# Mutating a minibinder against a bacterial mRNA interferase

Target, a bacterial mRNA interferase: MSRGIPARGDILELSLDPTRGHEIRGTRPVLVLSADAFNKASGLLLVAPITQGGAAARETGFSVTLMGSGTRTQGVVLCDQTRTIDARARTFKRVEKAPASLVEEALDAVRSILE

Starting binder: MSRRERLRELVRRVKRFLRKRFGEELMGEDFEERVIELYEKYFGDSEEDLLENAFFVAQMLLEMRAAS

Structure prediction before any mutation:
Amino acid sequence: MSRGIPARGDILELSLDPTRGHEIRGTRPVLVLSADAFNKASGLLLVAPITQGGAAARETGFSVTLMGSGTRTQGVVLCDQTRTIDARARTFKRVEKAPASLVEEALDAVRSILE
Amino acid sequence: MSRRERLRELVRRVKRFLRKRFGEELMGEDFEERVIELYEKYFGDSEEDLLENAFFVAQMLLEMRAAS
């Protein structure tokens, strides 16, 4: 049972802290990229945000589209904007699990950023 | 080359990338060794996704340091 601890490939909805000067509210989907062993041992998740913003997101060389993957979640995974969240302290909702091929594309994008 | 040697080399690459985002002051002289210690704590001697997992640990460390 993985109800309490998100797994690699999970798409979550979580509230993002408001940014000063930016009046962004509500929830935003993220893709969990960190490995299950890390997530369980640390209580932390490394996630990449998913955005539906078109031009800016598509101008990075490190985004992965969800189009055509079969997910209900729409948008682009921003693999160069990963962040760590505290899964024990943060409120989130599990939405769905991304296909393995999409997760592999996202990890390849992360790898490319670091090469 | 041993897994630990490969890990250390990869951590140096990750350090160069993350220095641009977080700044040199947060790195400290202990950054590489601390990342290796954390990696081994959470992943043991695994070589699966070595670069990605080293990157995750390194970024986590810097985010924690920035928050303190």

Every structure and binding outcome here is computed, and nothing is measured.

## Tryptophan in place of Glu52, tyrosine in place of Met60

Do two new rings on binder helix 3 improve the starting design, our first parent?

Result: The variant is comparable in silico, so the parent stays. Trp52 trades a salt bridge to target Arg111 for packing against target Leu33, Leu46, Leu107 and Val110. Position 60 leaves target Phe38 and reaches Thr84. Gains and losses may cancel.

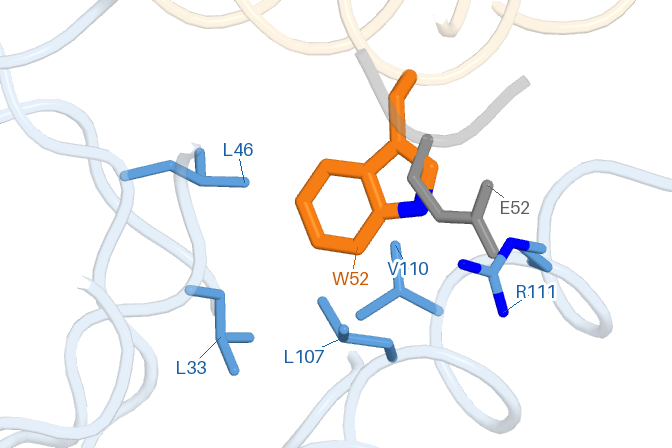
Tryptophan (orange) in place of Glu52 (gray), with target Leu33, Leu46, Leu107, Val110 and Arg111 (blue). These views use one predicted model apiece and draw its polar contacts as dashes; some don't hold up in repeat predictions, and the text doesn't count them.

## Tyrosine in place of Phe56, tryptophan in place of Val57

What about enlarging two neighbours midway along helix 3?

Result: The variant underperforms in silico and cannot be placed reliably. In the parent, Phe56 meets target Leu33, Ser34 and Leu46, while Val57 meets target Phe38. Extra bulk may crowd this patch.

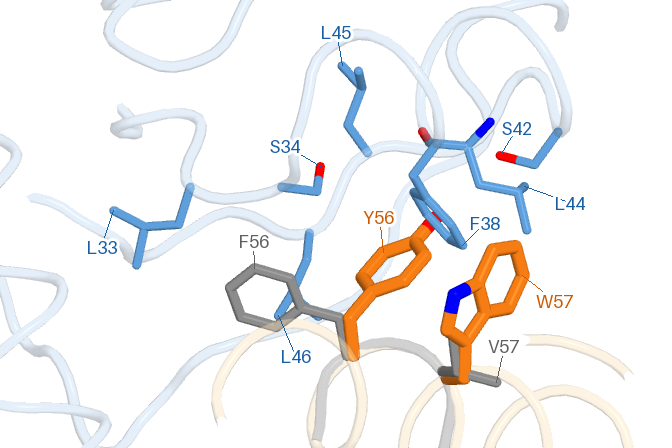
Tyrosine and tryptophan in place of Phe56 and Val57, overlaid on the parent's pose near target Leu33, Phe38 and Leu46.

## Tryptophan in place of Arg13, methionine in place of Val14

Does helix 1 benefit from larger hydrophobic groups?

Result: This is a poorer predicted binder, with an uncertain pose. The parent's Val14 rests against target Leu114, which Arg13 only grazes. Either replacement might fit awkwardly there.

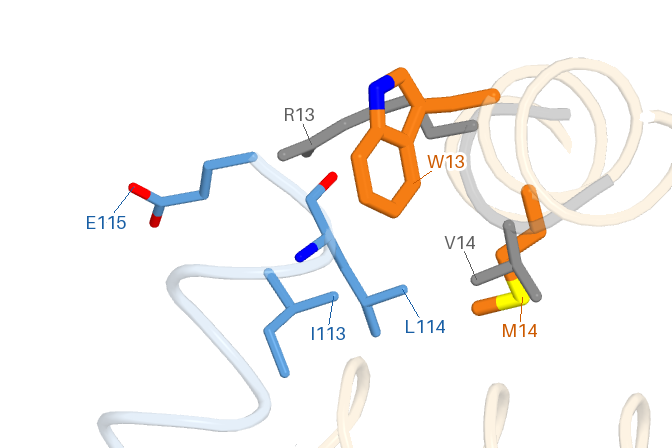
Tryptophan and methionine in place of Arg13 and Val14, overlaid on the parent's pose near target Ile113, Leu114 and Glu115.

## Isoleucine in place of Phe55, tyrosine in place of Phe56

What if helix 3 loses a ring and gains a hydroxyl?

Result: Predicted binding is poorer, and no dependable arrangement emerges. The parent's phenylalanines cover a largely nonpolar surface including target Leu46, Val110 and Leu114. Shorter reach or a buried hydroxyl could be responsible.

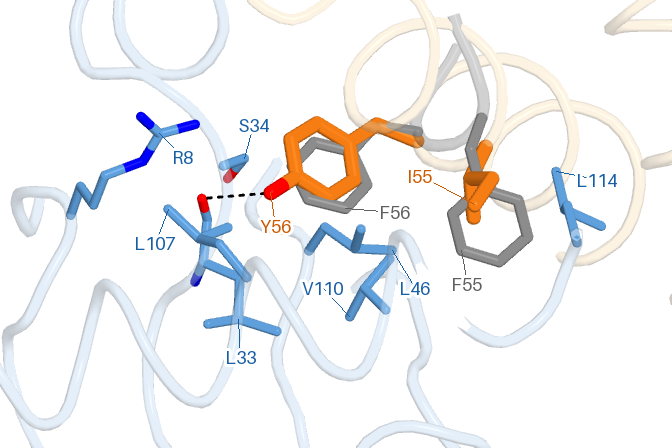
Isoleucine and tyrosine in place of Phe55 and Phe56, near target Leu33, Leu46, Val110 and Leu114.

## Alanine in place of Leu38, arginine in place of Gln59

How does trimming helix 2 while adding charge to helix 3 fare?

Result: It underperforms in silico, leaving the placement unclear. Binder Leu38 has no consistent target contact, but Gln59 hydrogen-bonds to target Thr82, including its backbone. The longer arginine may miss that geometry.

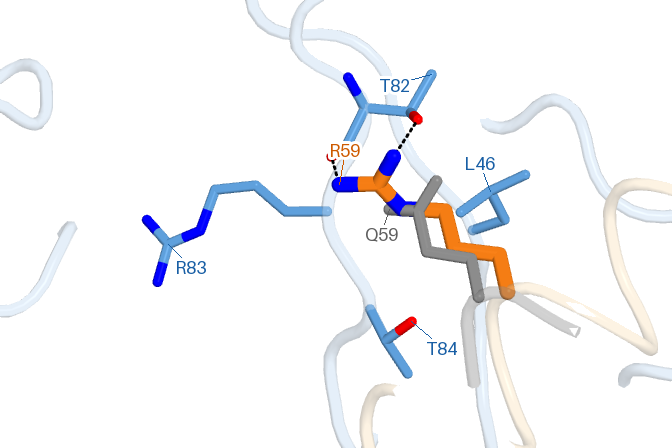
Arginine in place of Gln59, near target Leu46, Thr82, Arg83 and Thr84.

## Serine in place of Phe17, aspartate in place of Phe56

Can small polar residues replace rings on helices 1 and 3?

Result: The variant is a poorer predicted binder without a trustworthy pose. It gives up the Phe17 ring beside target Ile113 and Leu114, and burying aspartate's charge near target Leu33 and Leu46 is probably costly.

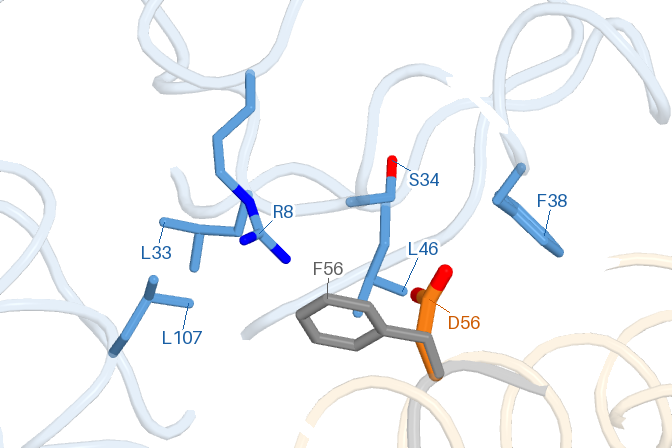
Aspartate in place of Phe56, overlaid on the parent's pose near target Leu33, Ser34 and Leu46.

## Glycine in place of Glu48, arginine in place of Gln59

What happens when Arg59 accompanies a loop mutation instead?

Result: This pair also underperforms in silico, its contacts unresolved. Binder Glu48 has no regular target partner. Two setbacks sharing Arg59 suggest, without proving, that glutamine's hydrogen bonds matter.

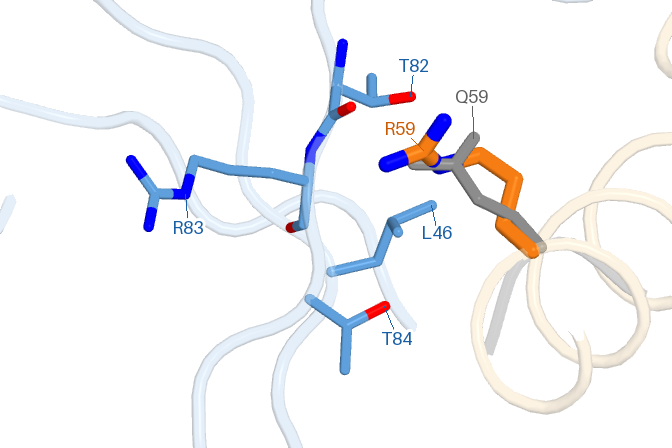
Arginine in place of Gln59, overlaid on the parent's pose near target Thr82 and Arg83.

## Threonine in place of Phe17, tyrosine in place of Phe22

How does helix 1 respond to two added hydroxyls?

Result: The variant is a better predicted binder and becomes the parent. Thr17 still touches target Ile113 and Leu114, so a ring seems unnecessary, while Tyr22 makes no lasting target contact. Binder Phe56 and Gln59 gain packing against target Leu107 and Thr82, respectively. Neither mutation can be credited alone.

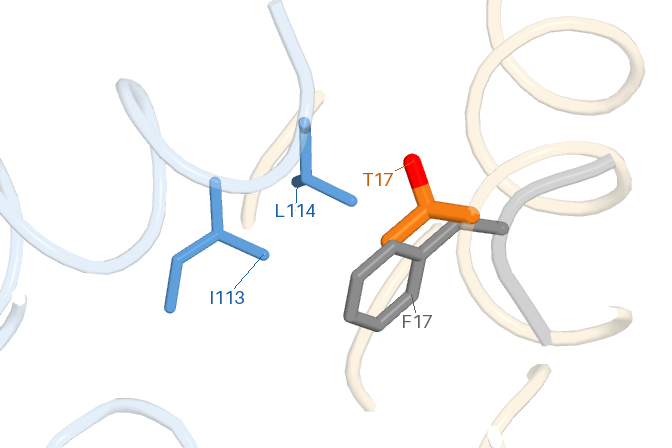
Threonine in place of Phe17, beside target Ile113 and Leu114.

## Threonine in place of Tyr42, valine in place of Phe55

Do rings on helices 2 and 3 tolerate similar shrinking?

Result: Predicted binding is far poorer, with no settled pose. The parent's Tyr42 covers target Phe38, Ala41 and Ser42, and Phe55 covers target Val110 and Leu114. Short branched replacements may leave gaps or weaken the helices.

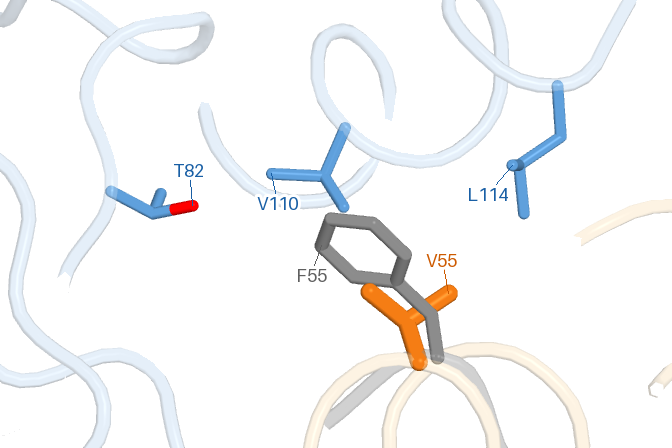
Valine in place of Phe55, near target Thr82, Val110 and Leu114.

## Aspartate in place of Glu52, lysine in place of Glu63

What follows from shortening one helix 3 acid and reversing another's charge?

Result: The variant underperforms badly in silico, and its position is doubtful. In the parent, Glu52 pairs with target Arg111, while Glu63 touches target Arg83 and hydrogen-bonds to Thr84's backbone. Aspartate may fall short, and lysine may repel Arg83.

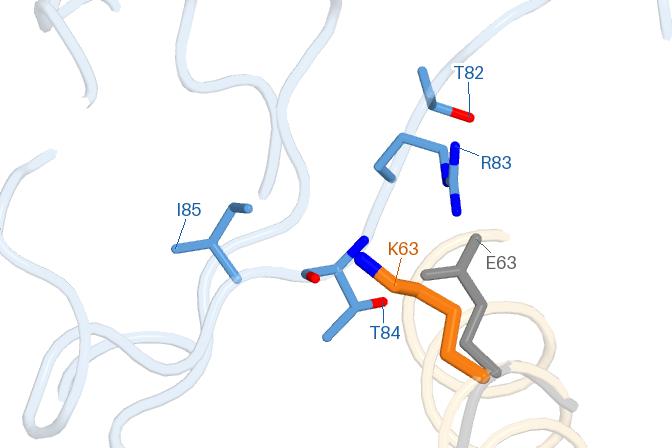
Lysine in place of Glu63, overlaid on the parent's pose near target Arg83 and Thr84.

## Valine in place of Arg13, glutamine in place of Phe55

What if helix 1 loses a charge and helix 3 gains an amide?

Result: A far poorer predicted binder emerges, lacking a reliable pose. Since Arg13 only brushes the target, lost Phe55 packing against target Val110 and Leu114 may matter in this parent, though valine could also unsettle helix 1.

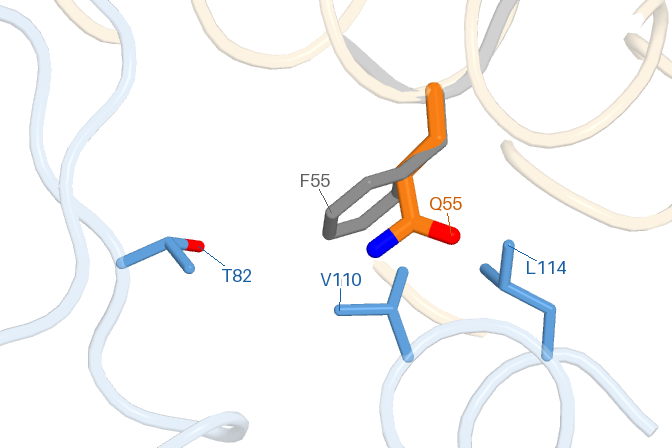
Glutamine in place of Phe55, overlaid on the parent's pose near target Val110 and Leu114.

## Tyrosine in place of Glu52, asparagine in place of Gln59

Would a new ring and a shorter amide suit helix 3?

Result: The variant underperforms in silico, with uncertain geometry. Tyrosine cannot keep the salt bridge to target Arg111, and asparagine may be too short to hydrogen-bond with target Thr82.

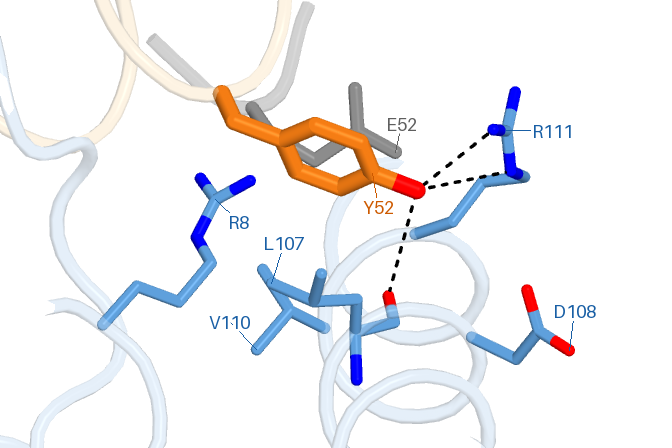
Tyrosine in place of Glu52, near target Leu107, Val110 and Arg111.

## Threonine in place of Tyr42, phenylalanine in place of Glu63

Can a ring be dropped from helix 2 and another added to helix 3?

Result: This is a much poorer predicted binder, with no convincing placement. Phenylalanine cannot reproduce glutamate's hydrogen bond to target Thr84. Both Thr42 variants fall sharply, hinting that tyrosine's packing around target Phe38 matters.

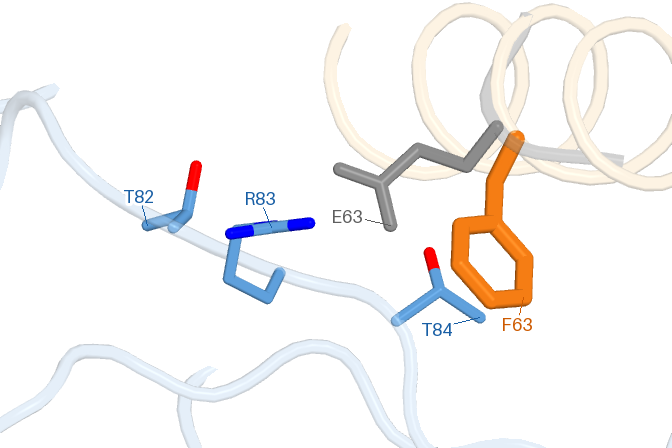
Phenylalanine in place of Glu63, overlaid on the parent's pose near target Arg83 and Thr84.

## Isoleucine in place of Phe43, glutamine in place of Phe55

How does Gln55 fare alongside a helix 2 mutation?

Result: It underperforms heavily in silico, leaving the interface undefined. The parent's Phe43 touches target Phe38, so the variant may weaken that patch and the one around target Leu114 together.

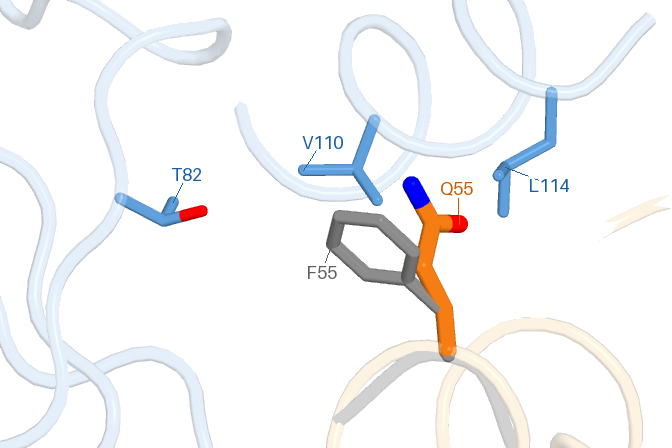
Glutamine in place of Phe55, overlaid on the parent's pose near target Thr82, Val110 and Leu114.

## Valine in place of Phe56

What does a smaller nonpolar residue do midway along helix 3?

Result: It far outperforms the parent in silico and is carried forward. Val56 keeps target Ser34 and Leu46, leaves Leu33 and Leu107, and gains Phe38. Binder Glu52 and Phe55 add packing against target Arg111 and Leu46, respectively. This mutation alone earns the credit, perhaps by letting the helix seat better.

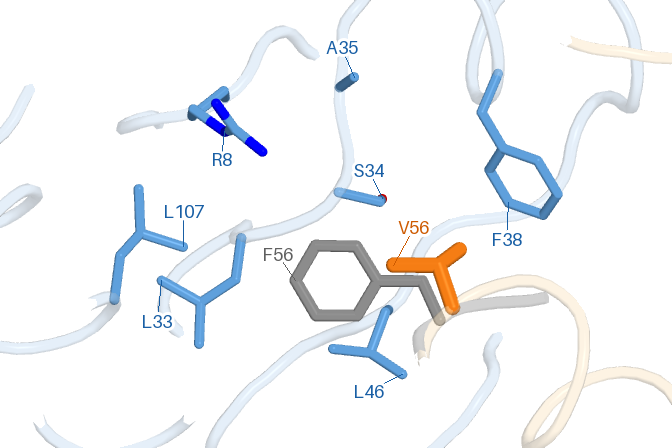
Valine in place of Phe56, near target Ser34, Phe38 and Leu46.

## Asparagine in place of Glu52, tyrosine in place of Met60

Do an amide and a ring on either side of Val56 help?

Result: Predicted binding is far poorer. Asn52 loses the salt bridge and scarcely reaches target Arg111, while Tyr60 loses target Phe38. Binder Gln59 also stops packing against target Leu46 and Thr82. New hydrogen bonds elsewhere apparently cannot compensate.

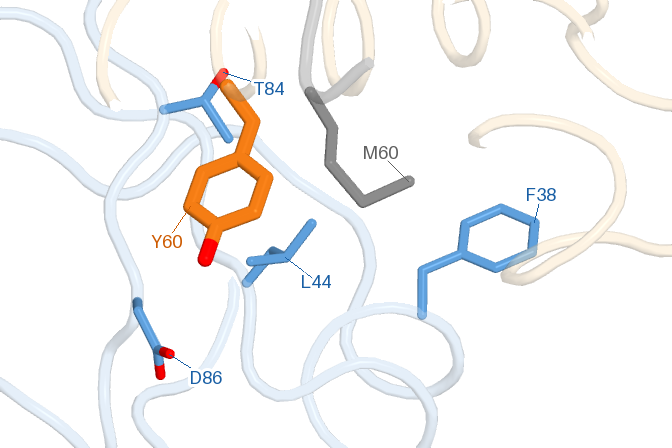
Tyrosine in place of Met60, near target Phe38, Leu44 and Thr84.

## Leucine in place of Glu52, tryptophan in place of Glu63

What if both these helix 3 acids become hydrophobic?

Result: The variant is a far better predicted binder and the new parent. Leu52 lies against target Leu107 and Val110, and Trp63 against target Leu44, Thr84 and Asp86. The glutamates' salt bridges to target Arg111 and Arg83 disappear, but binder Asp49 switches from target Arg8 to Arg111. Added nonpolar burial plausibly explains the gain, although each mutation's share is unknown.

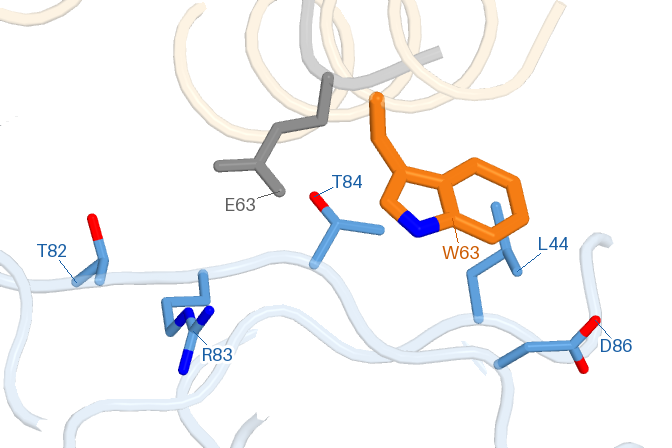
Tryptophan in place of Glu63, near target Leu44, Thr84 and Asp86.

## Aspartate in place of Glu25

Does shortening an acid in a binder loop matter?

Result: Predicted binding is essentially unchanged, and the parent stays. Neither side chain engages the target consistently.

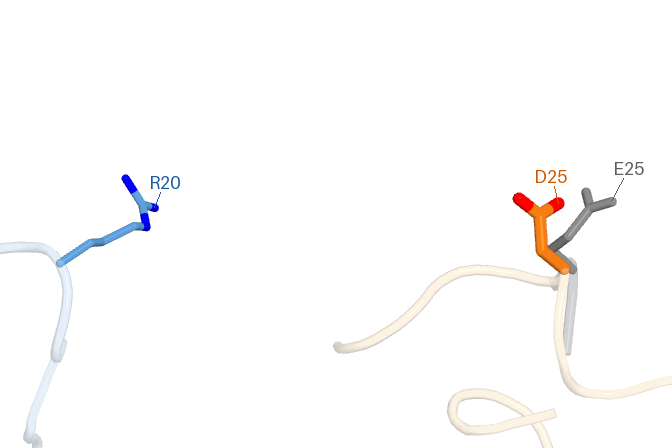
Aspartate in place of Glu25, with target Arg20.

## Asparagine in place of Phe55

How does this parent take a small amide on helix 3?

Result: The variant roughly ties in silico and is not kept. Asn55 retains target Leu114 but loses Leu46 and Val110, while binder Val14 and Arg21 lose contacts with target Leu114 and Thr82. The contacts do not explain the tie, which cautions against blaming earlier paired setbacks on position 55 alone.

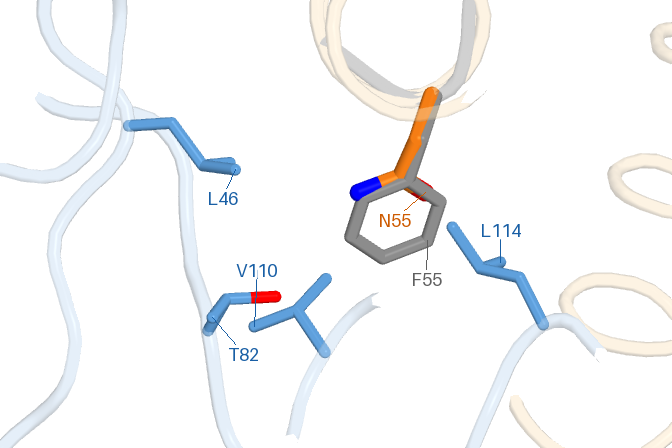
Asparagine in place of Phe55, near target Leu46, Val110 and Leu114.

## What the target wants

The best design, a far better predicted binder than the start, carries Thr17, Tyr22, Leu52, Val56 and Trp63: MSRRERLRELVRRVKRTLRKRYGEELMGEDFEERVIELYEKYFGDSEEDLLLNAFVVAQMLLWMRAAS

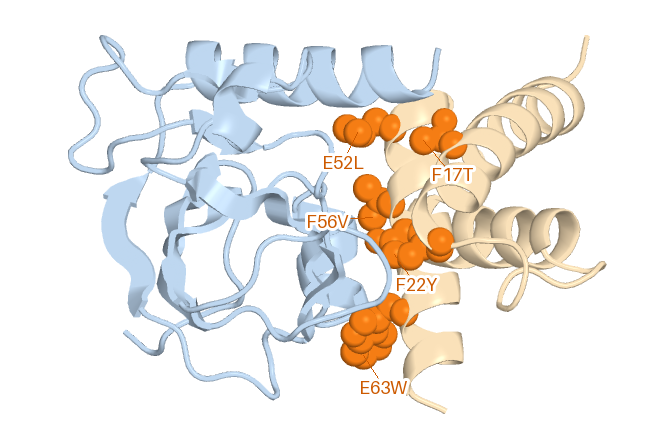
The final complex, with the target pale blue, the binder pale orange and mutated side chains as orange spheres.

The predictions favor a mostly hydrophobic helix 3 with carefully sized side chains: leucine at 52 against target Leu107 and Val110, compact valine at 56 against target Phe38 and Leu46, and tryptophan at 63 against target Leu44. Binder Tyr42, Phe43, Val57 and Met60 surround target Phe38 with aromatic and aliphatic groups. Binder Val14, Thr17, Leu51 and Phe55 cover target Leu114, although the ring at 55 appears dispensable in the final design.

The favored polar contacts are hydrogen bonds from binder Gln59 and Arg21 to target Thr82, and a salt bridge from binder Asp49 to target Arg111.

On the evidence of paired mutations only, the predictions disfavor shrinking binder Tyr42, replacing Gln59, putting tyrosine or aspartate at 56, and placing lysine at 63.